# Nanobody mutants against a DUF2019 domain-containing protein

The target is a DUF2019 domain-containing protein from Pseudobutyrivibrio.

Target sequence: MTKIKSIEEIISIFSDFAEIKRDVFEGGDYKKLNRYEKKLVKIFKSFEENEEYGYYCIDELLNSHDIVILNKVATYCLALNYRVDDAENILRNIRDSKECGMSSLEAKWSLESWKKNGKFVIYRI

Starting nanobody, numbered sequentially along the chain: EVQLVESGGGLVQAGGSLRLSCVASGIDIEDNIMAWYRQPPGNERDWVATIYREDTMYADSVKGRFTVSRDNAKNTLYLQMNSLEPEDTATYYCWDYQNDIWGQGTLVTVSS

Computed backbone of the complex, before any changes:
């Protein structure tokens, strides 16, 4: 039995992540984002270790209307080979949207890497 | 731990050149999507260039003047900046997209 976070806590952490990331791109504190990344690494590892829990959390996060969250969680889908067709569609929509700013470039990078390798590696340890 | 450290910034006259470095530790940048961003004083961060393996992309404002490259043996990302203009004045940051980690930045000031 391991410590896993409630779905409410997961949603809160991803919402905070999205806000922090937007703030960094507006000139905010990059150190805060770098520290928050450590939380995301642990969450992703818990999804790898607890497959049914991870899929549940991803499904809930994919209901988000926040483009930064959707972009990040779509990469989790690719990394875990879970709902890949949905993830590709999400990334294509973000890539092709002029309103998505920084997320549009990131989605393009993710799709190109995925197409080239047939896999997507994140949080290498 | 994953860490990115930029260096090579400084004061340069318009028309000059500068080479920025970003040394990575705790990761191997060879297979990562790596990018340069810049933040002009009082403004948001602007994308400059991206490299993934052999593929490079550039913002229109720097295309033809800037070249992104890497040295895998030194685990270092580079940005060669030529024909510098005062509007290139900014703090330049390197970024690892897959790890979502930023460096501390290096200041480039281009005087007219």
């Amino acid at each position: 039995m391991t410590k896993i976070k409630s779905i409410e806590e997961i949603i809160s952490i991803f919402s905070d992540f999205a806000e922090i990331k937007r703030d960094v791109f507006e000139g905010g504190d990059y150190k805060k984002l770098n520290r928050y990344e450590k939380k995301l690494v642990k969450i992703f590892k818990s999804f790898e270790e607890n497959e049914e829990y991870g899929y549940y959390c991803i499904d809930e996060l994919l209901n988000s209307h926040d483009i930064v969250i959707l972009n990040k969680v779509a990469t989790y889908c690719l990394a875990l080979n879970y709902r890949v067709d949905d993830a590709e569609n999400i990334l294509r929509n973000i890539r092709d949207s002029k309103e998505c700013g920084m997320s549009s470039l990131e989605a393009k990078w993710s799709l190109e890497s995925w197409k080239k390798n047939g896999k997507f590696v994140i949080y290498r340890i | 731990e994953v860490q990115l450290v930029e260096s090579g910034g400084g004061l340069v006259q318009a028309g000059g050149s500068l080479r920025l470095s970003c040394v990575a530790s705790g990761i191997d940048i060879e297979d990562n999507i790596m990018a340069w961003y810049r933040q002009p004083p009082g403004n948001e961060r602007d994308w400059v260039a991206t490299i993934y393996r052999e593929d490079t992309m550039y913002a229109d404002s720097v295309k033809g003047r800037f070249t992104v490259s890497r040295d895998n043996a030194k685990n270092t990302l580079y940005l060669q900046m030529n024909s510098l203009e005062p509007e290139d004045t900014a703090t330049y940051y390197c970024w690892d997209y897959q790890n979502d980690i930023w460096g501390q930045g290096t200041l480039v000031t281009v005087s007219s």

All structures and binding effects described here are predicted by computation, and none has been measured.

(1) The first mutant changes nanobody glutamine 98 to valine in CDR3, where the glutamine lies against target Phe120. Predicted binding is greatly reduced, and the starting design remains the parent. No reliable complex emerges, so the cause is uncertain, although a branched, nonpolar side chain may suit this loop poorly.

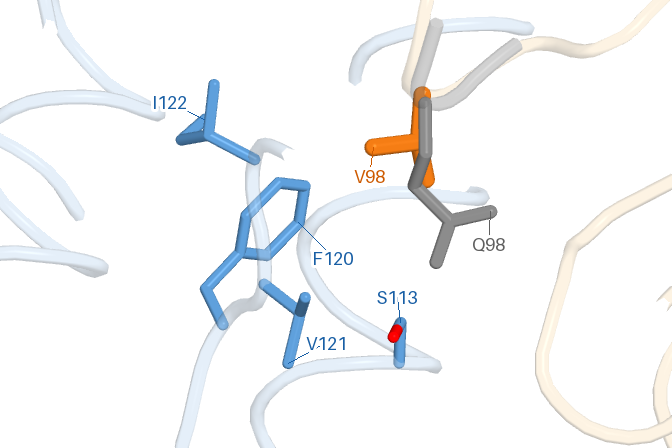
Glutamine 98 to valine near target Phe120 and Val121, with the old side chain gray, the new one orange and target residues blue. Each close-up shows one of several predicted models, with close polar atoms joined by dashes; the text follows the consensus of the predictions, so the two can differ.

(2) Two CDR3 edits come together: tyrosine 97 to leucine and aspartate 100 to asparagine. The tyrosine contacts target Glu106 and Trp109 and hydrogen-bonds to Ser110 and the Glu106 backbone, while the aspartate forms salt bridges with target Lys21 and Lys72. The mutant ranks far lower. Its placement is too uncertain to interpret, and neither edit can be singled out.

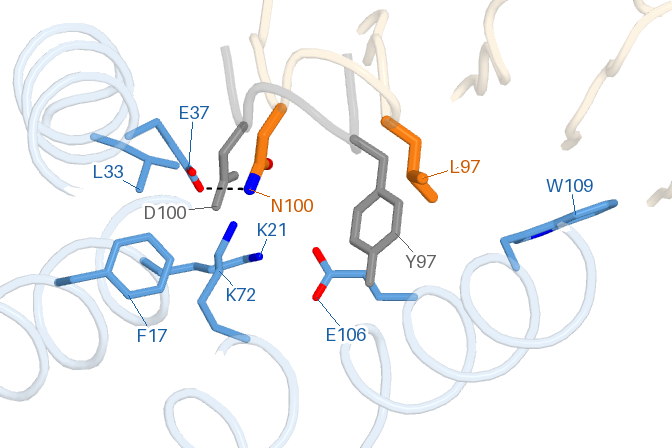
Tyrosine 97 to leucine and aspartate 100 to asparagine, with target Lys21, Lys72, Glu106 and Trp109.

(3) Aspartate 100 to asparagine is next paired with methionine 57 to leucine, at a CDR2 position that rests on target Lys108. The modelled interaction gets much weaker. Leu57 only grazes the target, and Asn100 stays against target Phe17 and Glu37 without the salt bridges. Either change could contribute.

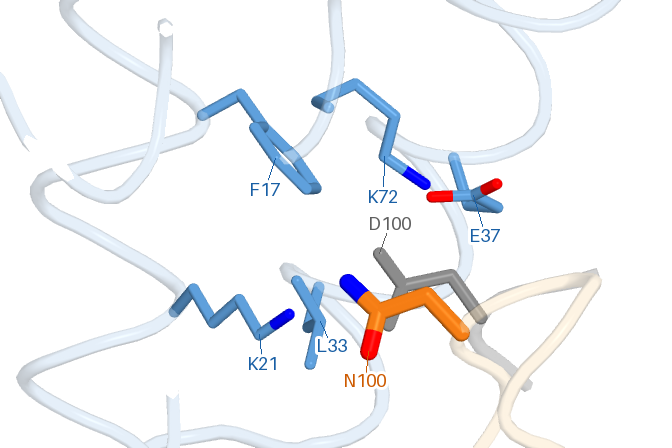
Aspartate 100 to asparagine, with target Phe17, Lys21, Glu37 and Lys72.

(4) This mutant changes isoleucine 33 to glutamate in CDR1, where the isoleucine sits against target Trp109. Predicted binding falls sharply. The model finds no dependable binding position, plausibly because a charged group is costly to bury against the tryptophan ring.

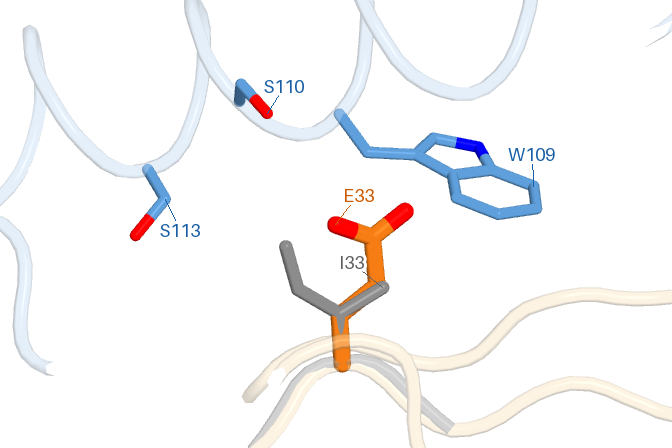
Isoleucine 33 to glutamate, overlaid on the parent's pose, with target Trp109, Ser110 and Ser113.

(5) The edit is glutamine 98 to asparagine, at the CDR3 contact with target Phe120. Predicted binding is improved, and this mutant becomes the parent. Asn98 keeps the contact and adds a hydrogen bond to the backbone of target Val121. The shorter side chain probably places its amide at a better distance for that bond.

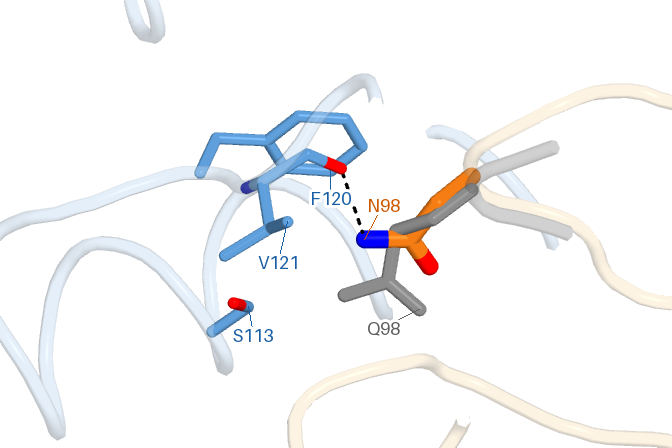
Glutamine 98 to asparagine, with target Ser113, Phe120 and Val121.

(6) This mutant combines aspartate 28 to tryptophan in CDR1 with tyrosine 52 to asparagine in CDR2. In the parent, the aspartate forms a salt bridge with target Arg124, and the tyrosine contacts target Trp109, Ser113 and Lys116, with hydrogen bonds to Ser113 and Asn117. The mutant ranks higher, and both edits are carried forward. Trp28 lies against target Ile125 and makes a backbone-to-backbone hydrogen bond with Arg124, while Asn52 touches only Ser113. Added nonpolar contact at the target's C-terminus or reduced bulk in CDR2 may help, but their effects cannot be separated.

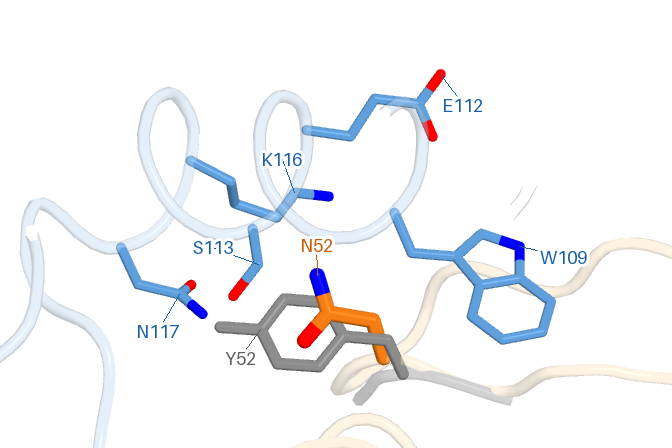
Tyrosine 52 to asparagine, with target Trp109, Ser113, Lys116 and Asn117.

(7) Aspartate 100 to asparagine is now the sole edit, at the position bridging target Lys21 and Lys72. Predicted binding is greatly reduced. Asn100 gains a hydrogen bond to target Glu37 but loses the salt bridges. Because the two side chains are nearly the same size, the missing negative charge is the likely cause.

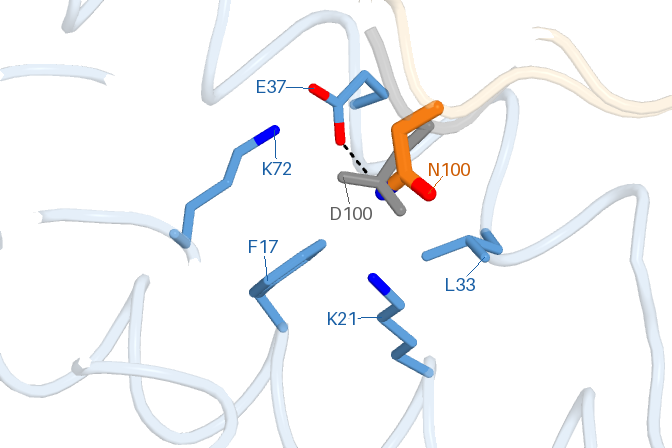
Aspartate 100 to asparagine, with target Lys21, Glu37 and Lys72.

(8) The same lysine-bound position takes another edit, aspartate 100 to glutamine. This mutant also ranks far below the parent. Gln100 hydrogen-bonds to target Lys21 but no longer engages Lys72, and several CDR1 contacts disappear. A neutral amide apparently cannot replace the carboxylate, even with longer reach.

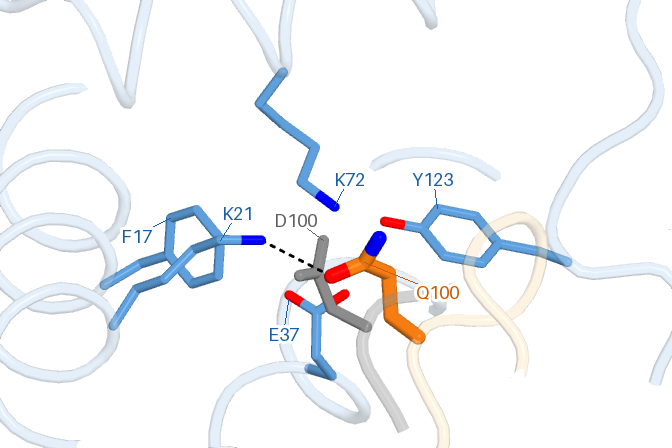
Aspartate 100 to glutamine, with target Phe17, Lys21, Glu37 and Lys72.

(9) In CDR2, the edit is threonine 50 to leucine, at a residue touching target Trp109. The modelled interaction becomes much weaker. Leu50 still touches the ring, but nanobody Trp95 loses contact with target Lys21, and nanobody Asn99 with target Tyr123. Greater bulk or the missing hydroxyl may disturb the fit.

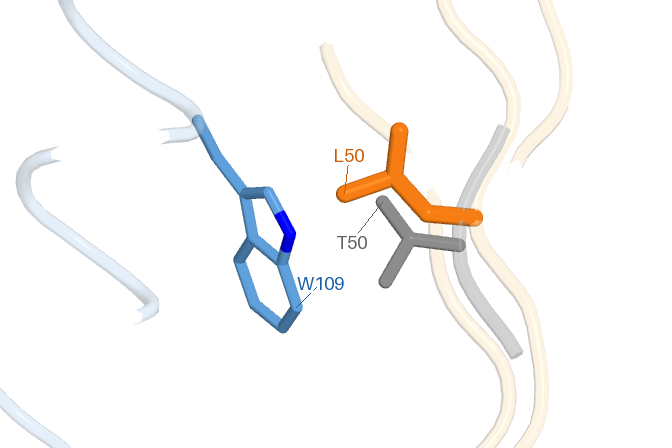
Threonine 50 to leucine, with target Trp109.

(10) This mutant pairs tyrosine 97 to threonine with asparagine 98 to glycine. Both original residues contact target Phe120, and they hydrogen-bond to target Ser110 and the Val121 backbone, respectively. Predicted binding drops steeply, and the complex cannot be placed with confidence. Losing side-chain contacts and making CDR3 more flexible could both play a part.

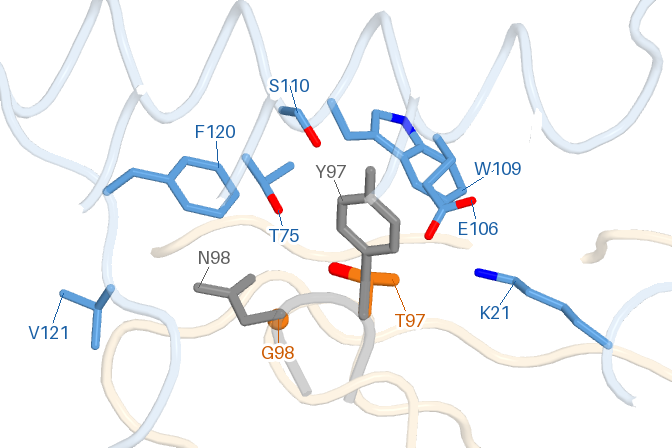
Tyrosine 97 to threonine and asparagine 98 to glycine, with target Trp109, Ser110, Phe120 and Val121.

(11) The edit is arginine 53 to glutamate in CDR2, where the arginine hydrogen-bonds to target Asn117 and sits near the like-charged Lys119. Predicted binding is essentially unchanged, and the parent is kept. Glu53 preserves the hydrogen bond and touches target Lys116, while nanobody Asp55 loses its packing against that lysine. Charge seems to matter little here, or the gains and losses cancel.

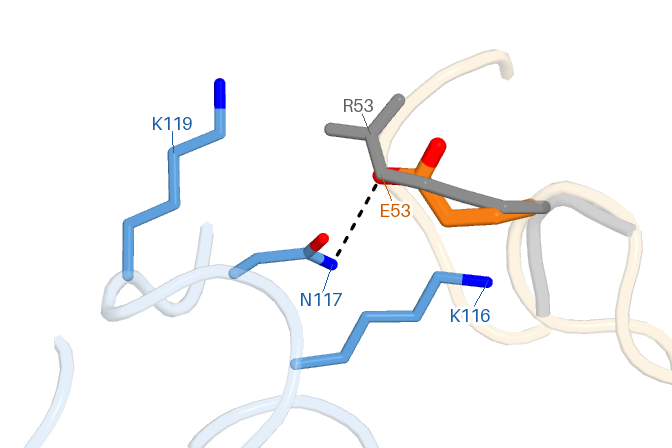
Arginine 53 to glutamate, with target Lys116, Asn117 and Lys119.

(12) The next edit is threonine 50 to valine, again at the contact with target Trp109. The mutant ranks lower. Val50 still meets the ring, but nanobody Met57 no longer does, and nanobody Trp95 again loses target Lys21. Valine has nearly threonine's shape, which suggests that the hydroxyl matters and that leucine's size adds a further penalty. The contacts do not reveal the hydroxyl's role.

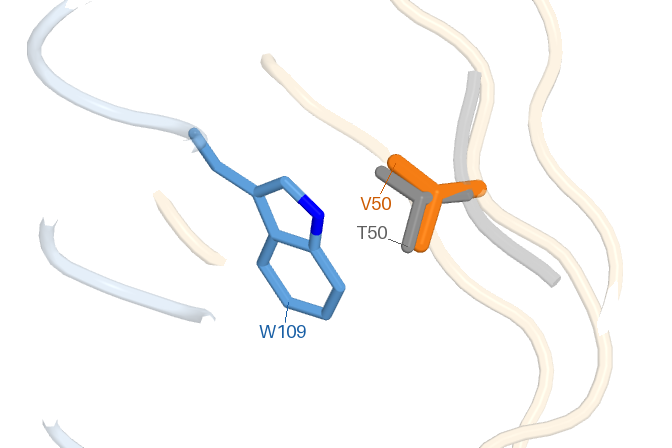
Threonine 50 to valine, with target Trp109.

(13) Tyrosine 97 to leucine is made alone, replacing a ring that contacts target Glu106, Trp109 and Phe120 and hydrogen-bonds to Ser110. Predicted binding is much reduced. Leu97 retains Glu106 and Trp109 but loses Phe120 and the hydrogen bond. The site probably needs both the ring and its polar tip.

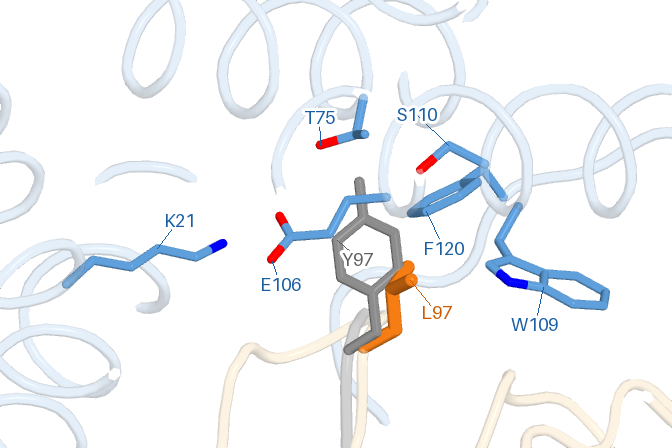
Tyrosine 97 to leucine, with target Glu106, Trp109, Ser110 and Phe120.

(14) This mutant changes asparagine 98 to phenylalanine, at the residue bonded to the backbone of target Val121. It ranks far lower. Phe98 lies against target Phe120 and Ile122, but the hydrogen bond is gone, as are several CDR1 contacts. As with valine, a nonpolar side chain seems a poor match for this exposed stretch of target backbone.

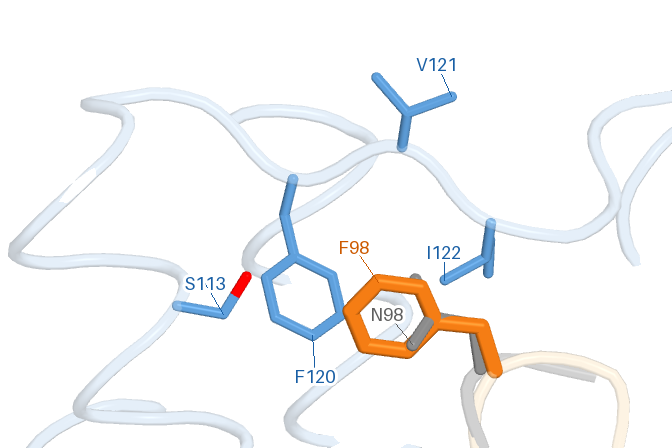
Asparagine 98 to phenylalanine, with target Phe120, Val121 and Ile122.

(15) The edit is tyrosine 97 to isoleucine, at the position spanning target Glu106, Trp109, Ser110 and Phe120. The modelled interaction gets weaker. Ile97 keeps only Trp109, and nanobody Trp95 loses contact with target Lys21 and Trp109. The missing ring and hydroxyl are again the likely cause, though the contacts do not explain why isoleucine costs less than leucine.

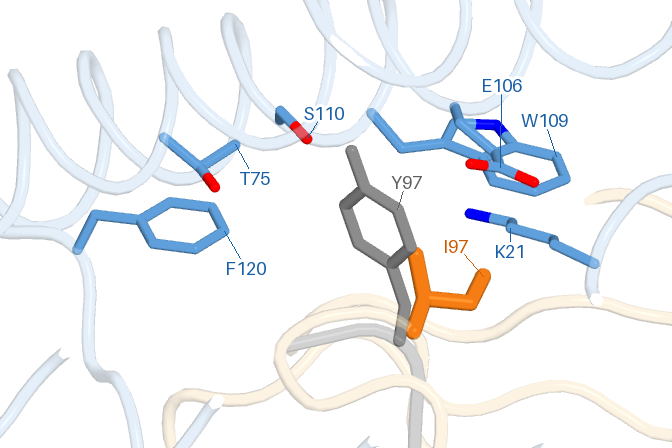
Tyrosine 97 to isoleucine, with target Glu106, Trp109, Ser110 and Phe120.

(16) In CDR1, the edit is aspartate 31 to asparagine, at a residue that touches target Val121 and forms salt bridges with Lys119 and Arg124. Predicted binding is reduced. Asn31 loses the salt bridges and only brushes Val121, suggesting that negative charge holds this loop against the target's basic C-terminal segment.

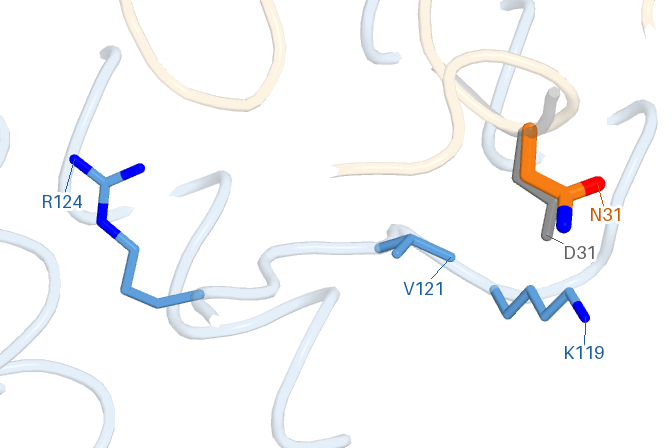
Aspartate 31 to asparagine, with target Lys119, Val121 and Arg124.

(17) This mutant changes tyrosine 97 to arginine, again replacing the ring beside target Trp109 and Phe120. It ranks far below the parent. Arg97 hydrogen-bonds to target Asn71, Ser110 and the Glu106 backbone, but loses the aromatic contacts and brings positive charge near target Lys21. Hydrogen bonding alone appears insufficient here.

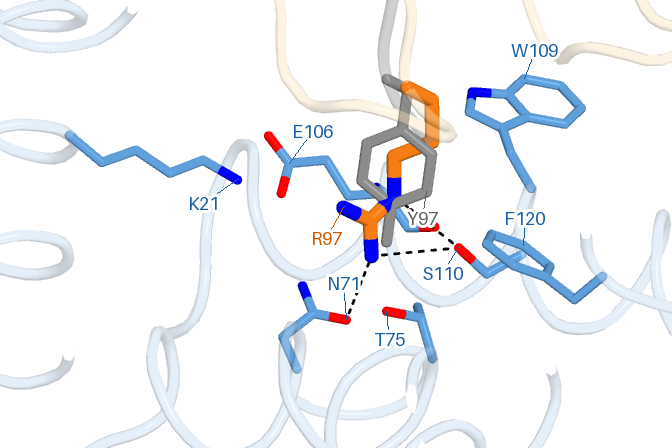
Tyrosine 97 to arginine, with target Lys21, Asn71, Glu106, Trp109 and Ser110.

(18) The edit is asparagine 52 to aspartate, at the CDR2 residue resting on target Ser113. The modelled interaction gets stronger, and the edit is kept. Asp52 hydrogen-bonds to Ser113, probably helped by a carboxylate being a better acceptor than an amide. Nanobody Trp28 loses its backbone bond to target Arg124, and nanobody Asp31 its salt bridge to target Lys119, so neither appears essential.

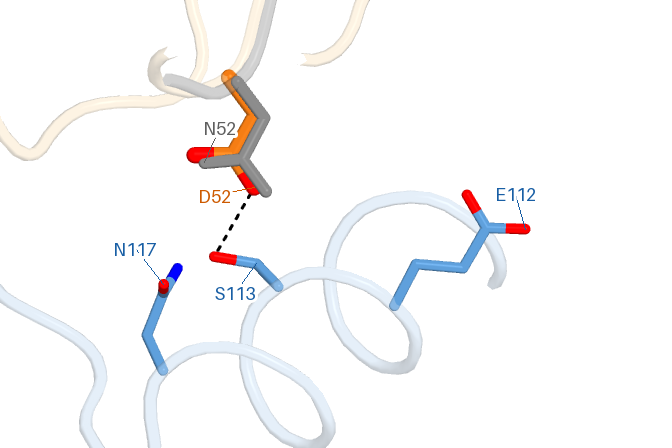
Asparagine 52 to aspartate, with target Glu112, Ser113 and Asn117.

Mutant 18 is the best design overall, ranking far above the start with a confidently predicted interface. Relative to the start, it carries aspartate 28 to tryptophan, tyrosine 52 to aspartate and glutamine 98 to asparagine.

Final nanobody: EVQLVESGGGLVQAGGSLRLSCVASGIWIEDNIMAWYRQPPGNERDWVATIDREDTMYADSVKGRFTVSRDNAKNTLYLQMNSLEPEDTATYYCWDYNNDIWGQGTLVTVSS

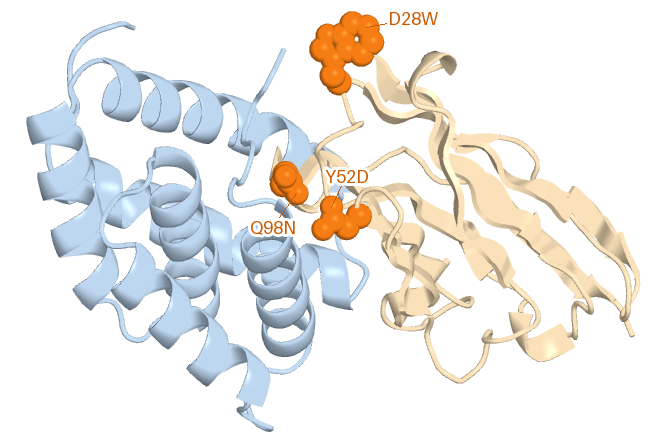
The whole final complex, with the target pale blue, the nanobody pale orange and side chains that differ from the start as orange spheres.

The predictions favor a binder that surrounds target Trp109 with uncharged side chains. Nanobody Tyr97 supplies a ring and a hydroxyl bonded to target Ser110, supported by nanobody Ile33, Thr50, Trp47 and Trp95. Framework residues Tyr37, Arg45 and Trp102 cover target Phe25, although they remain untested.

Around this core, the predictions favor short, polar side chains: aspartate at nanobody position 100 for target Lys21 and Lys72, aspartate at 31 for target Arg124, aspartate at 52 for target Ser113, and asparagine at 98 for the backbone of target Val121. Nanobody Trp28 fits against target Arg124 and Ile125, though its own contribution is unresolved, and position 53 tolerates either arginine or glutamate. The edits predicted to be worth avoiding are neutralizing nanobody Asp31 or Asp100, replacing Tyr97 with a nonaromatic residue, putting glutamate at 33, and placing nonpolar side chains at 50 or 98.